The target is the FKBP-type domain of the Arabidopsis thaliana peptidyl-prolyl isomerase FKBP15-1: GDKIKVHYRGKLTDGTVFDSSFERGDPIEFELGTGQVIPGWDQGLLGACVGEKRKLKIPSKLGYGDNGSPPKIPGGATLIFDTELVAVN

The starting binder is a 124-residue nanobody: QVQLVETGGGLVQPGGSLRLSCAASGFTFRHSVMGWARQVPGKGLEWVSYISLLDMQEYQSSVKGRFTISRDNAKSTVYLQMNSLKPEDTAVYYCARARYAIEDGETTAVFEYWGQGTQVTVSS

Computed backbone of the complex, before any changes:
């Protein structure tokens, strides 16, 4: 339930980057564990400390499933996120 | 309190286009998953599309390629651009605030709060 700020870089398994907050310099803010983000994030970032870097490998079932997220994420995609917890509020 | 107000419905010929808008208030819009559902005559309520706070979009198969969801966080507004409309798209369209959840081991969206709806009629 904590509000957190996270920097991230999202990649497909072939290395294609589909999104990144690092280049924008603006970490994303959301309430962890409440479904504001995909379940792979809610589960994968649980218990992280400020300054902690995590690499999340998210199966499609905990990501965007068979539908994907057009145009960047095809159906069935495994997602790789490099994350850094910036703040806990 | 959460308020969602849909506009942009109307009567349109097959092959036509409409753009629905949903003005939101009473919650932190930029942190929310937003979506559209529709009540088709003779059928139950069905989801149409939703968009995450990261602008990641999902679409029901019957509308994929014809409908586009988008959001404007500065205006707290979510949109549904509907192109190549068919008589089967005739429905009351509802804007909703949603969240991600897991159902049967898979990601799904749960629609929690609903607007009043706007009628879309596709007919000659």
């Amino acid at each position: 339930g904590d509000k957190i700020k996270v920097h991230y870089r999202g990649k497909l398994t072939d290395g294609t980057v589909f999104d990144s907050s690092f280049e924008r310099g603006d970490p994303i803010e959301f309430e962890l564990g409440t479904g504001q983000v995909i379940p792979g994030w809610d589960q994968g970032l649980l218990g992280a400390c400020v300054g902690e870097k995590r690499k999340l490998k998210i199966p499609s079932k905990l990501g965007y499933g068979d539908n994907g997220s057009p145009p960047k994420i095809p159906g069935g995609a495994t997602l790789i996120f490099d994350t850094e917890l910036v703040a806990v509020n | 309190q959460v308020q969602l107000v849909e506009t942009g419905g109307g009567l349109v010929q097959p092959g036509g286009s409409l753009r629905l808008s949903c003005a939101a208030s009473g919650f932190t819009f930029r942190h929310s998953v937003m979506g559209w559902a529709r009540q088709v005559p003779g059928k139950g309520l069905e989801w149409v599309s939703y968009i995450s706070l990261l602008d990641m979009q999902e679409y029901q198969s019957s509308v994929k390629g014809r409908f586009t969801i988008s959001r404007d966080n500065a205006k707290s507004t979510v949109y549904l651009q509907m192109n190549s409309l068919k008589p089967e798209d005739t429905a009351v369209y509802y804007c909703a605030r949603a969240r991600y959840a897991i159902e049967d081991g898979e990601t799904t969206a749960v629609f929690e709060y609903w607007g009043q709806g706007t009628q879309v009629t596709v007919s000659s």

The site on the target includes strand residues Y8, F18 and I28 to F30, the stretch from T34 to P39, and the helix and loop between K61 and I73. Both chains are numbered sequentially, with no antibody scheme. All structures and outcomes are computed, and none has been checked by experiment. Each variant is compared with the parent sequence, the best design up to that point.

## Variant 1: L54E

Binder L54, in CDR2, rests against target I28. The L54E variant is predicted to perform worse than the parent sequence. It has no reliable pose, probably because a carboxylate is costly to bury against a hydrocarbon side chain.

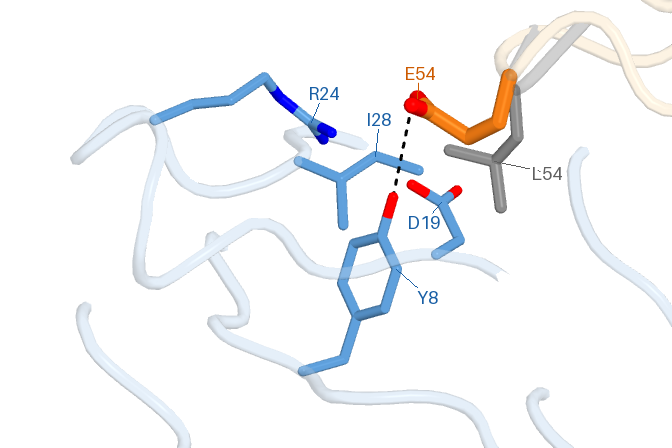
L54E with target Y8, D19, R24 and I28, showing the old side chain in gray, the new in orange and the target's residues in blue. These views use one predicted model apiece and draw its polar contacts as dashes; the discussion ignores those that don't recur across predictions.

## Variant 2: M56L+Q57P

In CDR2, M56 touches target F18, D19, Y64, S69 and I73, while the Q57 backbone hydrogen-bonds to target S69. The binder bearing M56L+Q57P is expected to stick about as well as the parent sequence, which stays. Proline keeps the backbone bond, and leucine reaches only target Y64 and I73, which appears sufficient in this pairing.

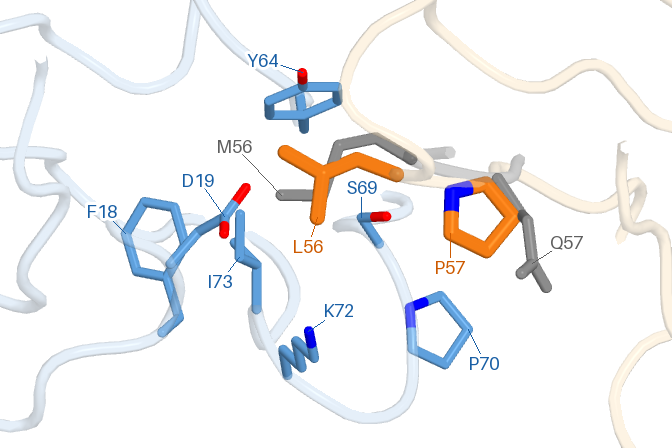
M56L+Q57P with target F18, D19, Y64, S69, P70, K72 and I73.

## Variant 3: L53S

L53S replaces another CDR2 leucine lying against target I28. The modelled hold becomes far looser. No dependable pose emerges, suggesting that serine is too small and polar for this hydrophobic surface.

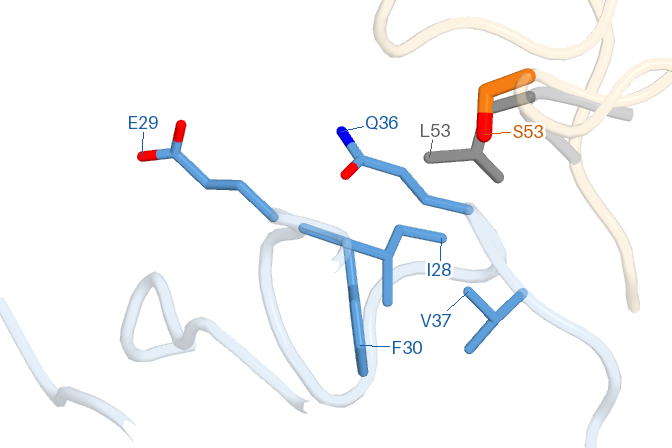
L53S with target I28, E29, F30, Q36 and V37.

## Variant 4: R99L+A101F

In CDR3, R99 lies against target G35 and A101 grazes target P39. The R99L+A101F variant is predicted to perform far worse than the parent sequence. Its placement is uncertain, and either the lost arginine or crowding by phenylalanine could be responsible.

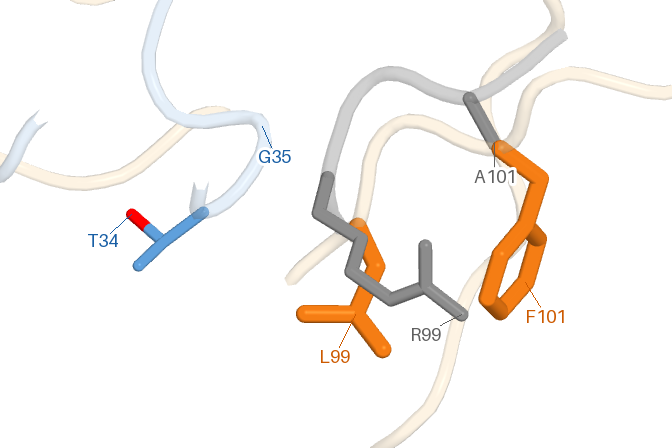
R99L+A101F laid onto the parent's pose, with target T34 and G35.

## Variant 5: Y100V

Y100 of CDR3 covers target G35, V37, I38 and P39 and shares a backbone hydrogen bond with that glycine. The binder bearing Y100V is expected to stick far worse than the parent sequence. It finds no convincing pose, plausibly because short, branched valine cannot span the surface under the ring.

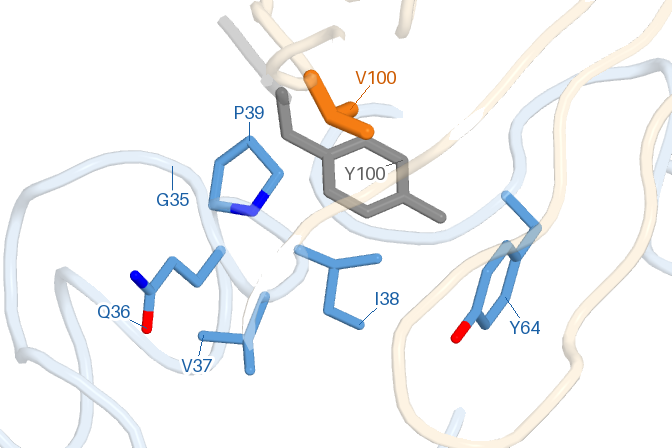
Y100V laid onto the parent's pose, with target G35 to P39 and Y64.

## Variant 6: L54A

L54A trims a leucine touching target I28 to a methyl group. The predicted hold is looser, and the pose is unresolved. Since alanine adds no charge, lost nonpolar bulk may explain both this result and that of L54E.

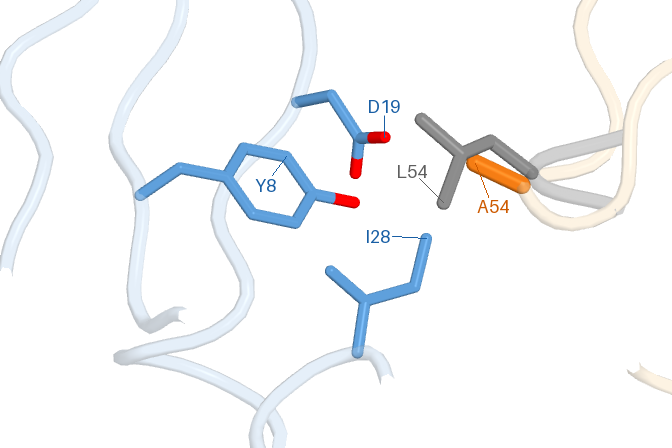
L54A with target Y8, D19 and I28.

## Variant 7: L53Y+A101V

Both swaps add bulk, at binder L53 beside target I28 and at binder A101 on the edge of target P39. The variant is predicted to perform far worse than the parent sequence. Crowding is possible, but with paired swaps and no trustworthy pose, the cause remains open.

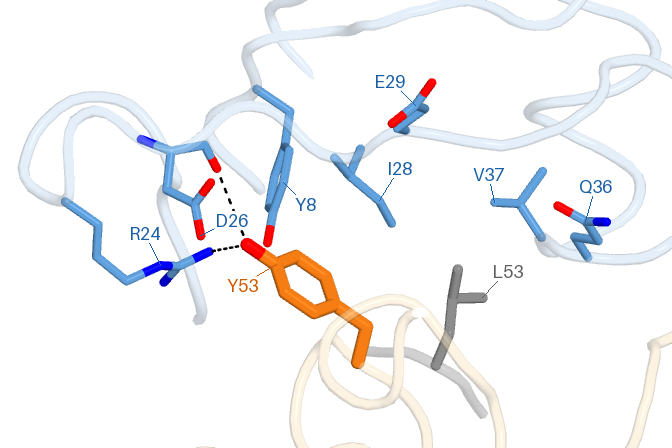
L53Y with target Y8, R24, D26, I28, E29, Q36 and V37.

## Variant 8: E58Q

E58 of CDR2 leans on target Y64. The binder bearing E58Q is expected to stick better, and it becomes the parent sequence. Glutamine keeps the contact and adds a hydrogen bond to the backbone of target Y64, probably because an amide can donate where a carboxylate cannot. Elsewhere, binder R30 loses its salt bridge to target E29.

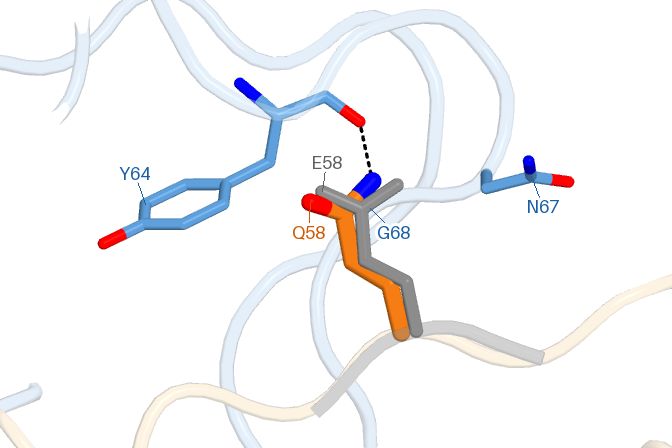
E58Q with target Y64, N67 and G68.

## Variant 9: M56V+Y59F

These swaps shorten binder M56, which reaches from target F18 to I73, and remove the hydroxyl of binder Y59, which touches target P70. The modelled hold is looser. Valine meets only target Y64 and S69, and phenylalanine just brushes target N67. Binder Q58 gains a bond to target G68 but stops packing against Y64, and binder V33 and K64 also lose contacts. Thinner packing is a likely cause, though neither swap is tested alone.

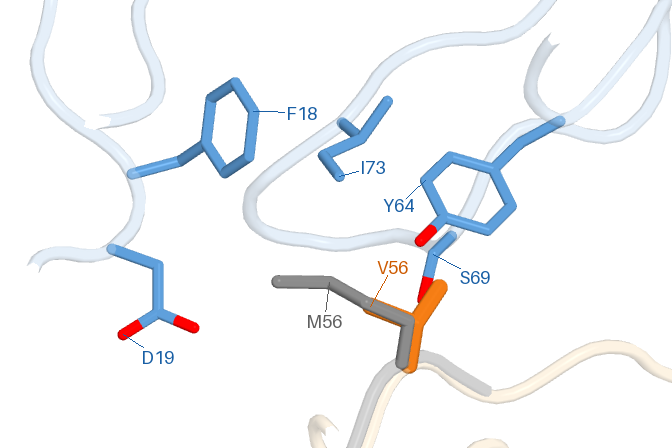
M56V with target F18, D19, Y64, S69 and I73.

## Variant 10: H31W+Y100A

H31 of CDR1 touches target E29, and binder Y100 covers the target loop around V37. The H31W+Y100A variant is predicted to perform far worse than the parent sequence. It cannot be placed reliably. Losing the tyrosine ring would fit the Y100V result, although tryptophan may contribute.

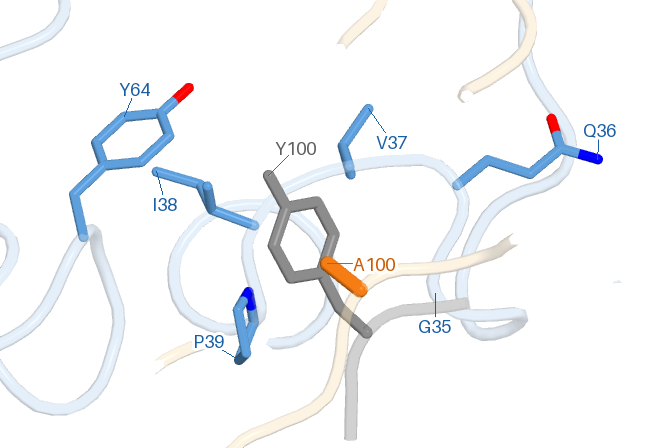
Y100A with target G35 to P39 and Y64.

## Variant 11: E106D

E106 of CDR3 lies against target K61. The binder bearing E106D is expected to stick about as well as the parent sequence, so the swap is not kept. Aspartate forms a salt bridge with that lysine, and binder R30 regains its bridge to target E29. Such pairs may only just repay the cost of shedding water.

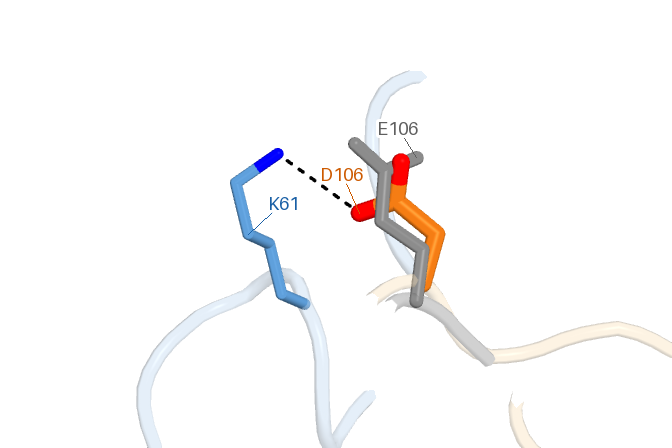
E106D with target K61.

## Variant 12: H31S+S32Y

In CDR1, H31 touches target E29, while S32 has no steady partner. With H31S+S32Y the predicted hold is tighter, and both swaps enter the parent sequence. Serine hydrogen-bonds to the backbone of target E29, and tyrosine both packs against and hydrogen-bonds to target Q36. Together these gains seem to outweigh the contacts lost between binder V33 and target Q36 and between binder Q58 and target Y64.

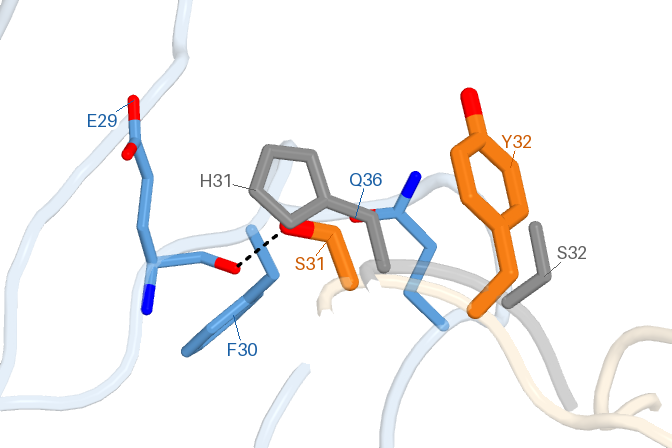
H31S+S32Y with target E29, F30 and Q36.

## Variant 13: L53R+L54V

Binder L53 now touches target F30 and V37, and binder L54 touches target Y8, I28 and W41. The L53R+L54V variant is predicted to perform far worse than the parent sequence. Arginine lies on target I28 and bonds to the E29 backbone, but valine scarcely reaches the target, and binder S31 and Y32 lose their bonds. The leucines probably fill a hydrophobic hollow that this pair fits poorly.

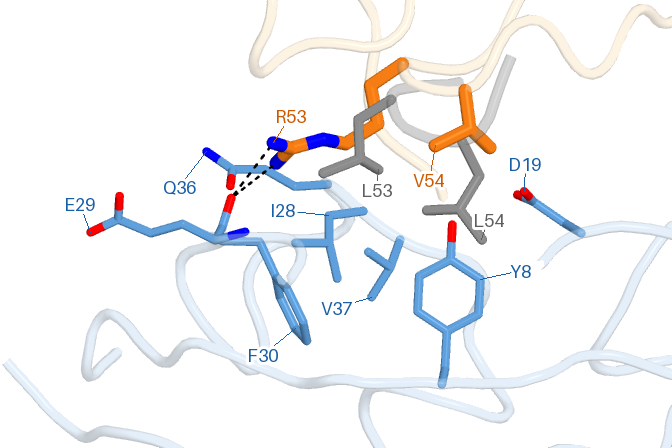
L53R+L54V with target Y8, D19, I28, E29, F30, Q36 and V37.

## Variant 14: S52D

S52 of CDR2 only skims target Y64. The binder bearing S52D is expected to stick better, and the swap joins the parent sequence. Aspartate packs against that tyrosine and hydrogen-bonds to it, perhaps helping to seat the whole loop. Binder L54 gains target F81 and binder Q58 bonds to the backbone of target Y64 and G68, although binder Y59 leaves target P70.

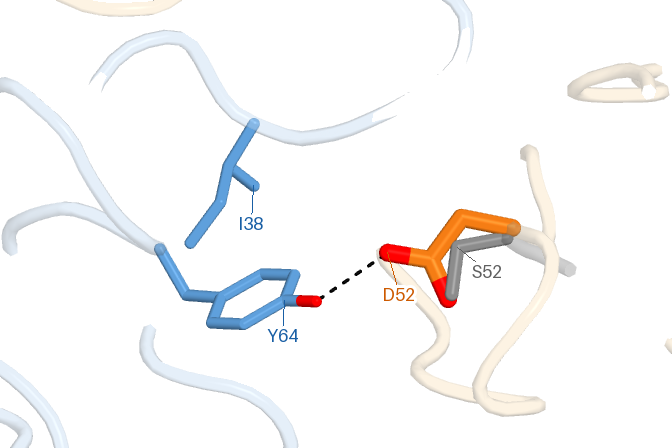
S52D with target I38 and Y64.

## Variant 15: S31K+T107R

Binder S31 bonds to the backbone of target E29, while T107 of CDR3 touches target P39 and bonds to the backbone of target K61 and G63. With S31K+T107R the modelled hold is looser. Lysine trades the backbone bond for a salt bridge to target E29 but sits near the like charge of target K3. Arginine keeps most of threonine's contacts and adds target Y64, while binder Y32 loses its hydrogen bond. Repulsion and lost bonds may both matter, and the swaps cannot be separated.

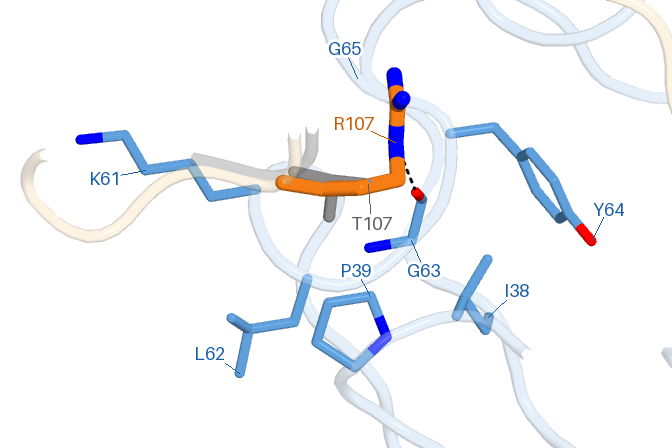
T107R with target I38, P39 and K61 to G65.

## Variant 16: Y100L

Y100L puts an aliphatic side chain where the ring covers target G35, V37, I38 and P39. The variant is predicted to perform worse than the parent sequence. The backbone bond survives, but leucine packs only against target I38, so hydrophobicity without breadth appears insufficient.

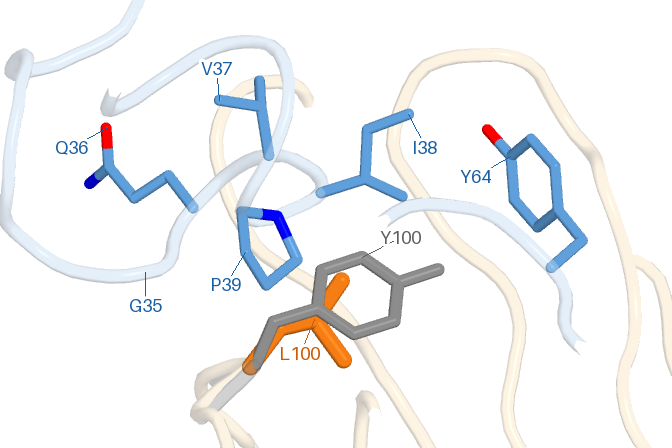
Y100L with target G35 to P39 and Y64.

## Variant 17: Y100N

Y100N replaces the same ring with a small amide. The predicted hold is looser. Asparagine adds hydrogen bonds to the backbone of target G35 and V37 but gives up I38 and P39, and binder L53 leaves target F30. The new bonds apparently do not repay the lost packing.

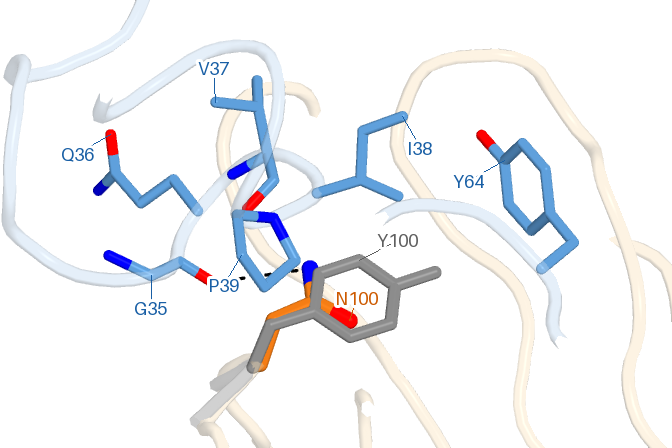
Y100N with target G35 to P39 and Y64.

## What the target asks of a binder

The best design carries H31S+S32Y+S52D+E58Q and has a confidently modelled interface that ranks far above the start: QVQLVETGGGLVQPGGSLRLSCAASGFTFRSYVMGWARQVPGKGLEWVSYIDLLDMQQYQSSVKGRFTISRDNAKSTVYLQMNSLKPEDTAVYYCARARYAIEDGETTAVFEYWGQGTQVTVSS

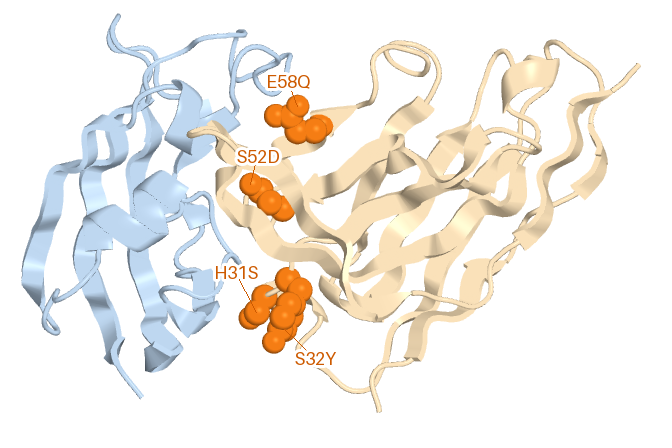
The final complex, with the target pale blue, the binder pale orange and side chains that differ from the start as orange spheres.

The predictions favor a hydrophobic center, with binder L53 against target F30, binder L54 against target Y8 and F81, and the broad ring of binder Y100 across target G35 to P39. Binder position 56 suits a long nonpolar side chain, with leucine tolerated in place of methionine alongside Q57P.

Around this center they favor well-placed hydrogen bonds: binder D52 to target Y64, the neutral amide of binder Q58 to the nearby target backbone, and binder S31 and Y32, as a pair, to target E29 and Q36. A salt bridge from binder position 106 brings no predicted gain.

The swaps to avoid are those that make binder position 53 small and polar, make 54 small or acidic, or remove the ring at 100. Added bulk at 101 and positive charge at 31 and 107 also look unfavorable, though that evidence comes only from paired swaps.